# Designing a minibinder against PNMT methyltransferase

The target was PNMT methyltransferase from Neognathae.

Target sequence: GAAAAAPRHETLAALREGYQHFDPRAYLQNNYLPPRADFSSEEFVVPWKLRCLAETFASGEIHGRTLIDVGSGPTIYQLLSACDHFEEIVATDYLAVNREELGRWVRGEPGTFDWSPFIQHVCKIEGRG

Starting binder sequence: VRIRVYKQEPVDFDFEELSEEEIDEVLKEVVKEVIEQIAADDEGVTYNIEDVKVLYFSDDEPDSENGYTLVYLFAILDDDDEEQ

A model of the two together, with the target as the first chain:
Amino acid sequence: GAAAAAPRHETLAALREGYQHFDPRAYLQNNYLPPRADFSSEEFVVPWKLRCLAETFASGEIHGRTLIDVGSGPTIYQLLSACDHFEEIVATDYLAVNREELGRWVRGEPGTFDWSPFIQHVCKIEGRG
Amino acid sequence: VRIRVYKQEPVDFDFEELSEEEIDEVLKEVVKEVIEQIAADDEGVTYNIEDVKVLYFSDDEPDSENGYTLVYLFAILDDDDEEQ
């Protein structure tokens, strides 16, 4: 209801304070590398998400010049199936450390997180050799 | 495809408390801030905020306690440049 206005100042301050300790590389290592990232395991749900995203874009009904991903965090796998349907994709996040992680991948800098297994999986789903 | 990275201010909203229409309104306000950054960097590119299509994709994430739904939130910017 109308509660959205009353506590926002304190809530935003608490969110910003808590976010100061986020470590995107640790997050990626814990959640997107083996043993957690096992594409053959039903407990690893990312392949399911990749399939849902691939199906969402498969018809071509969702397309345009620019797609904005609202709140990307430090991950790019959610963008992969959209790439052929837009001229530009804008990833976003509040935390500079997340944006720096994304930027390293965009620029191809050495030592960035290796998304190749996820890219390969999407190619397989979409029939791209 | 070209990929760029922009800042987004944090949003405090709760899908359980908001209708789809209210969620769309909140997301369009967030996207407005992103569009302003694009406009600052891309001279001559203008987006009409009323032409923004907000797409969200909800998936039931089994890893969340309380059944927290993972949502991918995309905005599609219309490439209709007729306004001056």

All structures and outcomes below are model predictions, and none was measured experimentally.

## The first strand and neighbouring contacts

Carrying arginine 2 to leucine, the binder was predicted to bind like the incumbent, at this point the starting design, which stayed. Leu2 kept the backbone hydrogen bonds to target Glu87 and Ile89 and added packing against Glu88. Such strand pairing uses main-chain atoms, which may explain the tolerance.

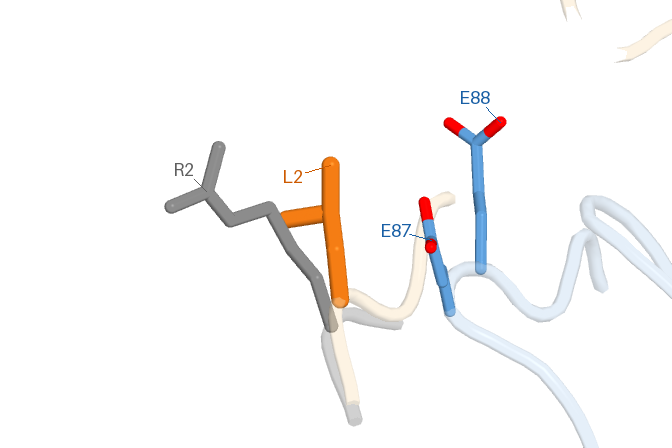
Arginine 2 to leucine beside target Glu87 and Glu88, with the old side chain gray, the new one orange and target residues blue. In every panel, a dashed line is a polar contact in that particular model; some don't hold up in repeat predictions, and the text doesn't count them.

Swapping in tyrosine 6 to lysine, glutamine 8 to tyrosine, tyrosine 47 to aspartate and phenylalanine 74 to arginine gave a far weaker predicted binder. Lys6 preserved its contacts, but Tyr8 lost hydrogen bonds to target Gly71 and Thr92, and Asp47 lost one to Thr66. Arg74 touched target Leu67 but no longer Leu53 or Asp69. Placing a charge among leucines was plausibly costly, although no substitution was isolated.

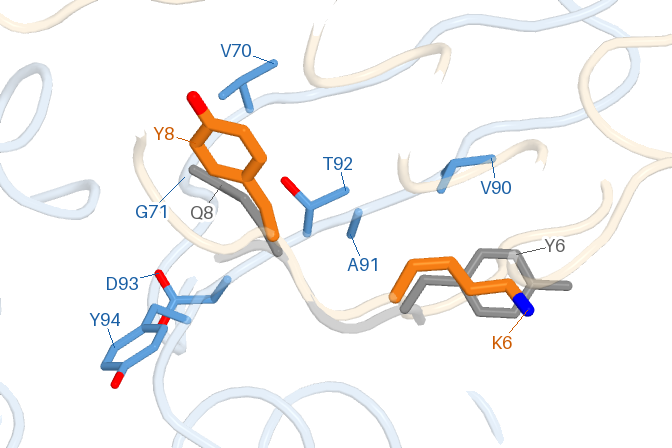
Glutamine 8 to tyrosine and tyrosine 6 to lysine near target Val70, Gly71 and Val90 through Tyr94.

For this binder, valine 1 to phenylalanine, arginine 4 to tyrosine, valine 30 to isoleucine and glutamate 61 to aspartate together hindered predicted binding. Tyr4 gave up the salt bridge to target Glu88, and Phe1 lost packing on Glu88 and Ile89. These losses may have outweighed the closer fit of Ile30 against target Val70.

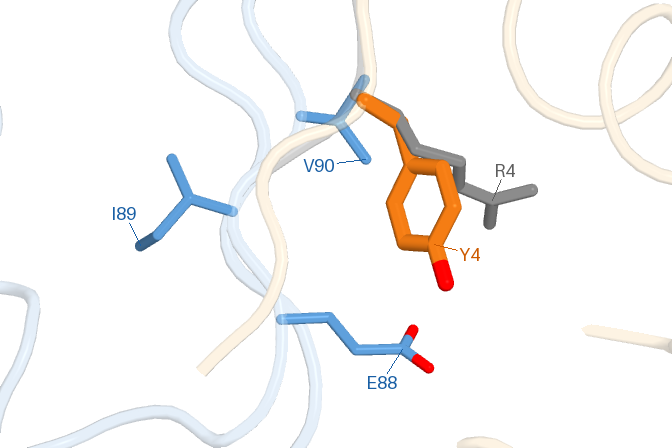
Arginine 4 to tyrosine beside target Glu88, Ile89 and Val90.

## The binder's sheet and loops

The combination of lysine 7 to glutamine, phenylalanine 57 to asparagine, leucine 70 to valine and isoleucine 76 to methionine was classed as affinity-reducing by prediction. Gln7 hydrogen-bonded to target Arg99 but left Tyr94, and polar Asn57 lost the packing on Leu53. Val70 and Met76 of the binder both reached additional target residues, so broader contact did not rescue the design.

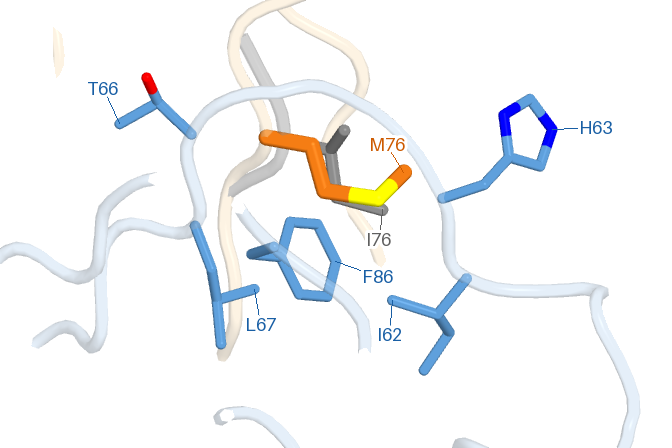
Isoleucine 76 to methionine near target Ile62, His63 and Phe86.

Against the incumbent, the phenylalanine 57 to leucine design tied on predicted affinity and was not kept. The side chain, still hydrophobic, moved from target Leu53 to Thr56. An aromatic ring appeared dispensable here.

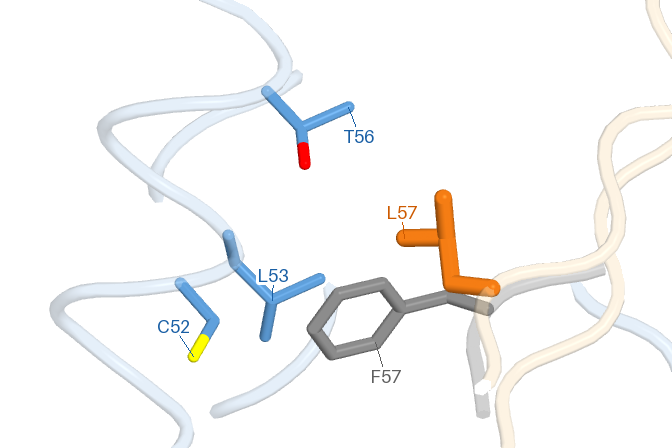
Phenylalanine 57 to leucine beside target Cys52, Leu53 and Thr56.

With leucine 55 to glutamine, the binder was expected to bind about as well as the incumbent, which remained. Leu55 had rested on target Ile62, whereas Gln55 only grazed it. The binder's Phe74 and Ile76 gained contact with that residue, perhaps compensating.

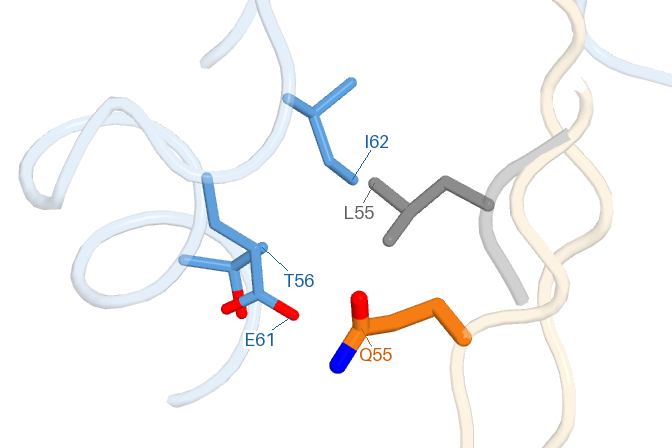
Leucine 55 to glutamine near target Thr56, Glu61 and Ile62, with the old binder superimposed on the new pose.

Exchanging aspartate 12 to threonine left predicted binding essentially unchanged, and the incumbent stood. Asp12, in the second strand, had only brushed target Arg8, and Thr12 made no lasting contact, so there seemed little to lose.

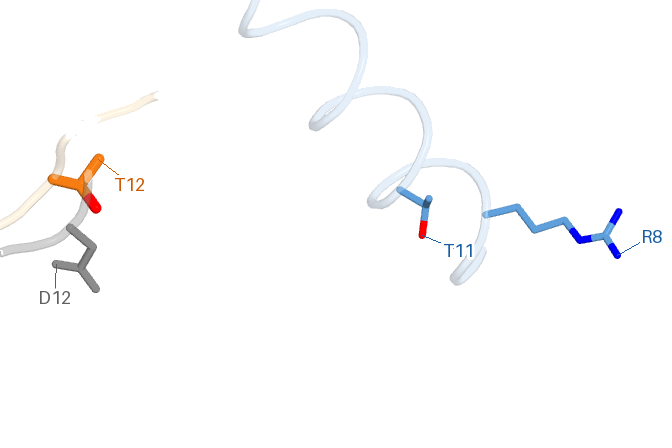
Aspartate 12 to threonine near target Arg8 and Thr11.

## The amino terminus and strand edge

Valine 1 to proline helped predicted binding, and this design became the incumbent. Pro1 kept the packing on target Cys83 and Ile89 but dropped Glu88, while the binder's Phe57 left Leu53. The contacts did not explain the gain; the rigid ring may have steadied the entry into the first strand.

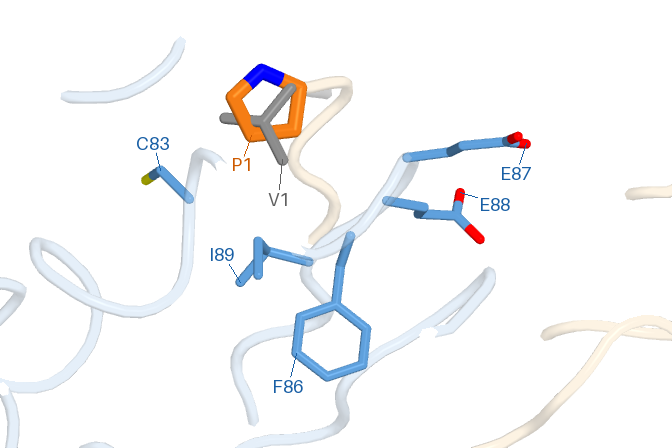
Valine 1 to proline beside target Cys83 and Phe86 through Ile89.

Isoleucine 3 to phenylalanine was predicted to be affinity-reducing. Ile3 had packed on target Trp105 and Val106, and the larger ring also reached Leu79, Cys83 and Ile89. These hydrophobic neighbours looked chemically suitable, so the contacts left the decline unexplained.

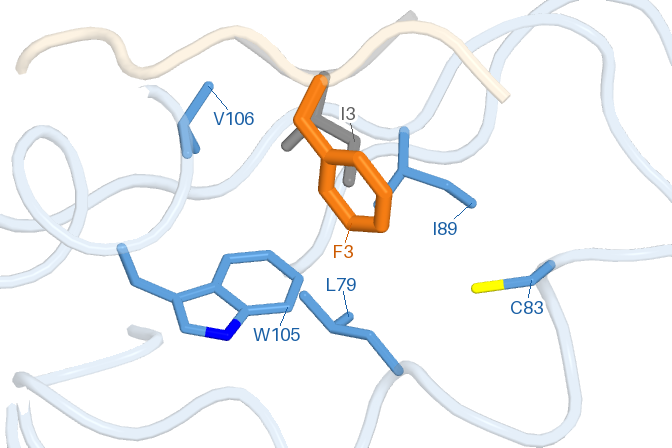
Isoleucine 3 to phenylalanine among target Leu79, Cys83, Ile89, Trp105 and Val106.

The tyrosine 6 to glutamate design lost to the incumbent on predicted affinity. Glu6 still touched target Val90 and paired with the backbone of Ala91 and Asp93, but the binder's Gln8 lost its backbone bond to Tyr94. A charged chain may cover valine less well than a ring does, consistent with the earlier design containing Lys6.

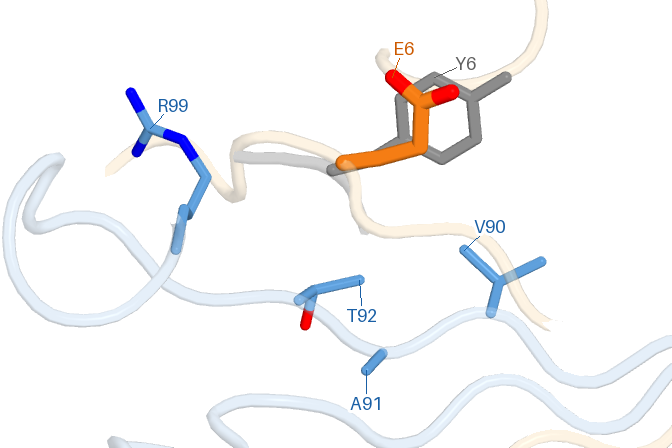
Tyrosine 6 to glutamate near target Val90, Ala91, Thr92 and Arg99.

## The target's helical surfaces and the binder's periphery

Carrying aspartate 59 to phenylalanine, the binder was predicted to bind worse than the incumbent. This loop residue had touched target Trp48, and the ring added Cys52. The contacts offered no clear cause, though aspartate often suits a turn better than a bulky hydrophobe does.

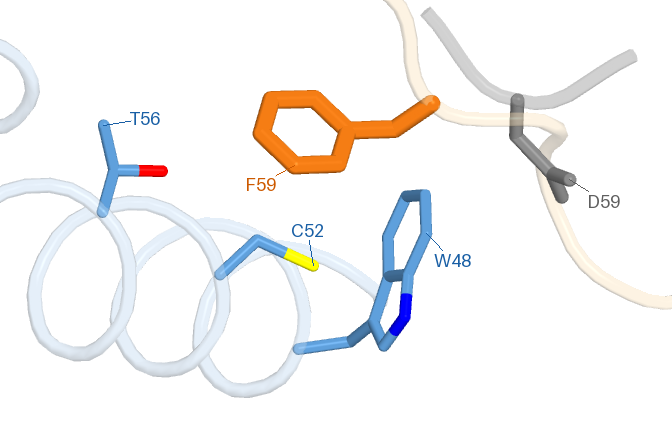
Aspartate 59 to phenylalanine beside target Trp48, Cys52 and Thr56.

Introducing proline 1 to alanine, valine 31 to isoleucine, phenylalanine 57 to tyrosine and tyrosine 72 to tryptophan produced a weaker predicted binder. Ala1 retained proline's contacts without its rigidity, and Ile31 remained marginal. Tyr57 lost contact with target Cys52, while Trp72 added Thr56 to its packing on Leu53. The individual effects could not be separated.

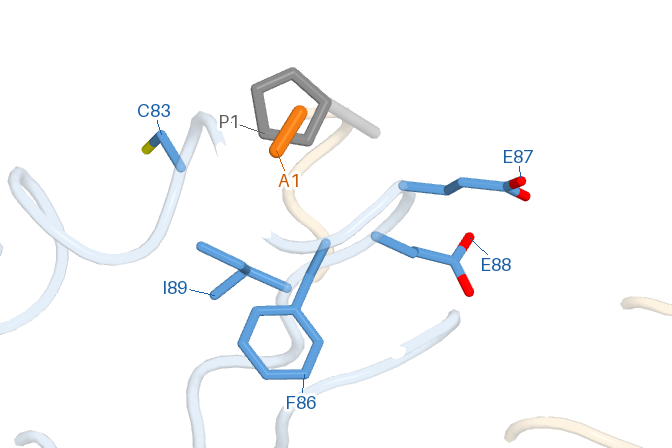
Proline 1 to alanine beside target Cys83 and Phe86 through Ile89.

For this binder, glutamate 17 to glycine was neutral for predicted binding and was not carried forward. Neither residue at this loop position held any contact with the target.

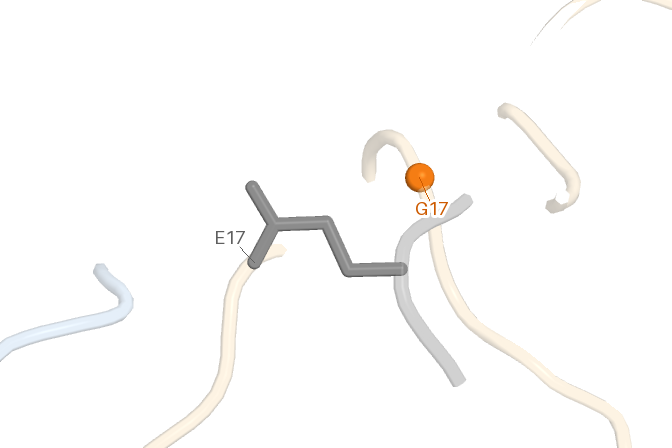
Glutamate 17 to glycine, with the old binder superimposed on the new pose and no target residue near enough to draw.

Valine 5 to tryptophan ranked as affinity-reducing in the prediction. Trp5 kept the packing on target Arg99 and Leu102 and extended to Gly103 and Val106, but the binder's Ile3 lost Trp105. The indole may have crowded its strand neighbour away from that helix.

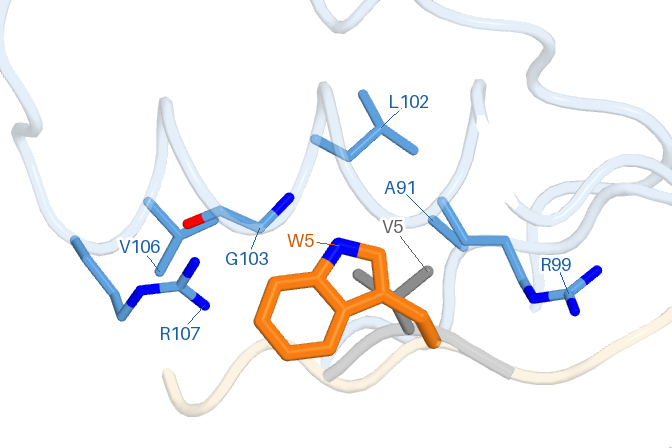
Valine 5 to tryptophan near target Arg99, Leu102, Gly103 and Val106.

## Around the target's sheet

Against the incumbent, the isoleucine 38 to glutamate design lost heavily on predicted affinity. Ile38, on the binder's helix, had lightly touched target Ile68 and Val90. Glu38 brought a negative charge close to target Glu88, and repulsion beside a hydrophobic surface probably accounted for the drop.

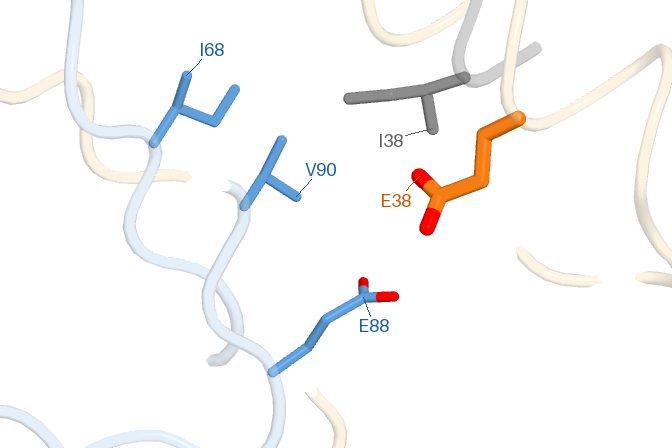
Isoleucine 38 to glutamate near target Ile68, Glu88 and Val90.

Carrying isoleucine 3 to phenylalanine, lysine 7 to alanine, glutamine 8 to threonine and glutamate 9 to proline, the binder was predicted to bind better and became the incumbent. Phe3 filled the same hydrophobic site as before. Ala7 retained only target Arg99, Thr8 hydrogen-bonded to the backbone of Asp93 and Tyr94, and Pro9 gave up a salt bridge to Arg16.

Because Phe3 alone had been unfavourable, the gain seemed to depend on the accompanying substitutions. Shorter, stiffer residues may have settled the end of the strand, but none could be credited individually.

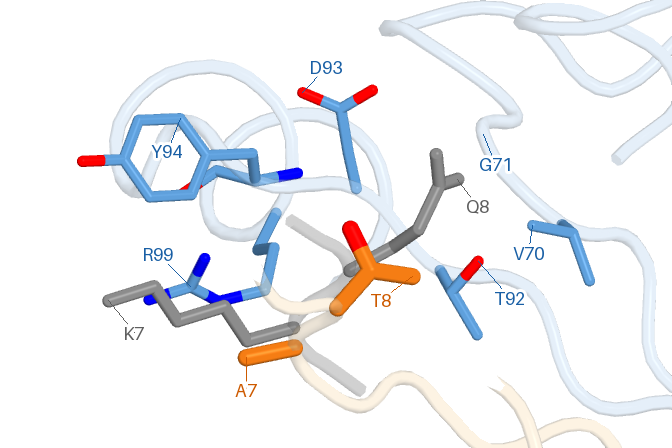
Glutamine 8 to threonine and lysine 7 to alanine near target Thr92, Asp93, Tyr94 and Arg99.

Swapping proline 10 to glutamate weakened predicted binding. Glu10 still packed on target Tyr94, but the pose shifted and the binder's Phe3 lost Leu79. Proline had possibly restrained the loop in a way that positioned the whole strand.

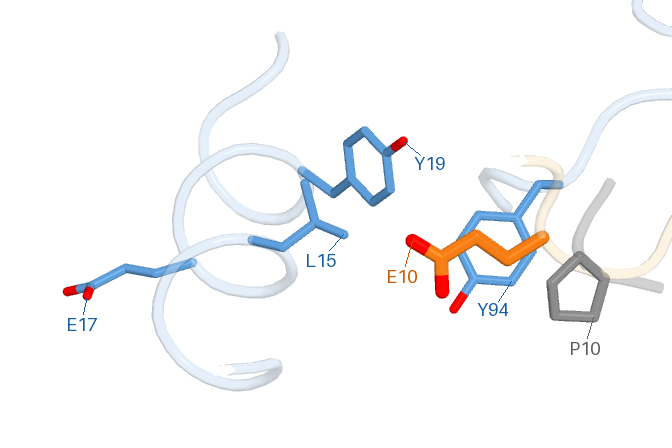
Proline 10 to glutamate near target Leu15, Glu17, Tyr19 and Tyr94.

Leucine 77 to valine was neutral for predicted binding, so the incumbent stayed. Val77 preserved the backbone bond to target Thr66 and the packing on Thr66 and Ile68. Either aliphatic side chain appeared sufficient on this fourth strand.

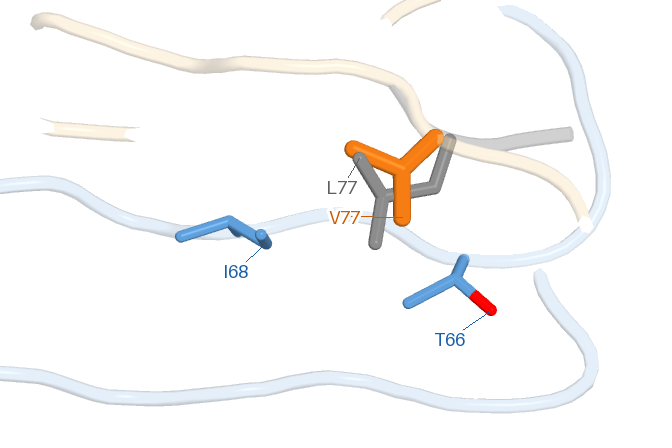
Leucine 77 to valine beside target Thr66 and Ile68.

Together, isoleucine 38 to leucine, tyrosine 68 to isoleucine, leucine 70 to asparagine and tyrosine 72 to phenylalanine were predicted to be affinity-reducing. Leu38 packed on target Val90, and the binder's Ile68 traded Arg8 for Val45 as the pose moved. Asn70 left target Trp48 and only grazed Lys49, while Phe72 lost Ala2, Leu53 and Gln78. Those losses were plausible causes, though neither was isolated.

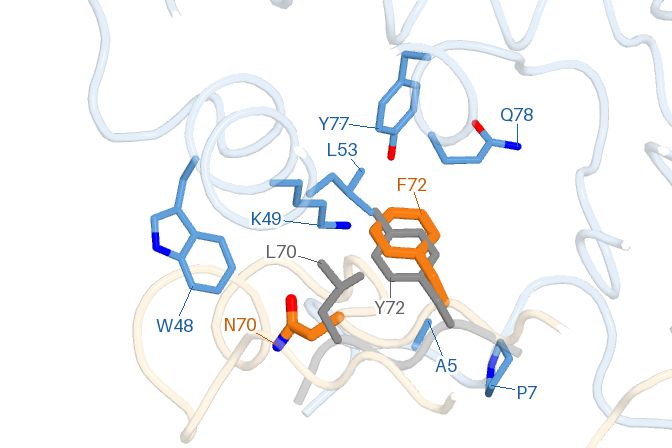
Tyrosine 72 to phenylalanine and leucine 70 to asparagine near target Trp48, Lys49, Leu53, Tyr77 and Gln78.

## What the target asks of a binder

The best design carried Pro1, Phe3, Ala7, Thr8 and Pro9. Its interface was confidently modelled, and its predicted binding was far better than that of the starting design.

Final binder sequence: PRFRVYATPPVDFDFEELSEEEIDEVLKEVVKEVIEQIAADDEGVTYNIEDVKVLYFSDDEPDSENGYTLVYLFAILDDDDEEQ

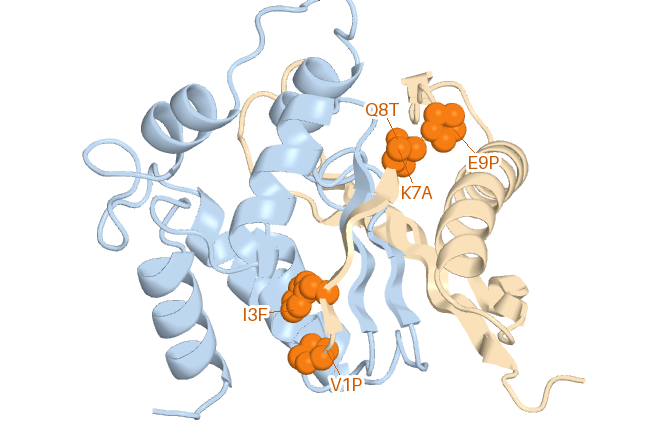
The final complex, with the target pale blue, the binder pale orange and side chains differing from the start shown as orange spheres.

The predictions favoured backbone pairing along two target segments: binder residues 2 to 8 with Glu87 through Tyr94, and binder residues 73 to 77 with Thr66 through Val70. On the binder, they favoured proline at 1 and 10, a small hydrophobe at 5 and tyrosine at 6. Phe3 was favoured only alongside Ala7, Thr8 and Pro9.

Less direct evidence, from combined substitutions, supported keeping the binder's Arg4 opposite target Glu88, and its Leu70, Tyr72 and Phe74 against the target helix bearing Trp48 and Leu53. Binder positions 2, 12, 17, 55, 57 and 77 each tolerated a replacement.

The predictions disfavoured glutamate at binder positions 6, 10 and especially 38, where it approached target Glu88. They also disfavoured bulky rings at binder positions 5 and 59, even though these touched more of the target.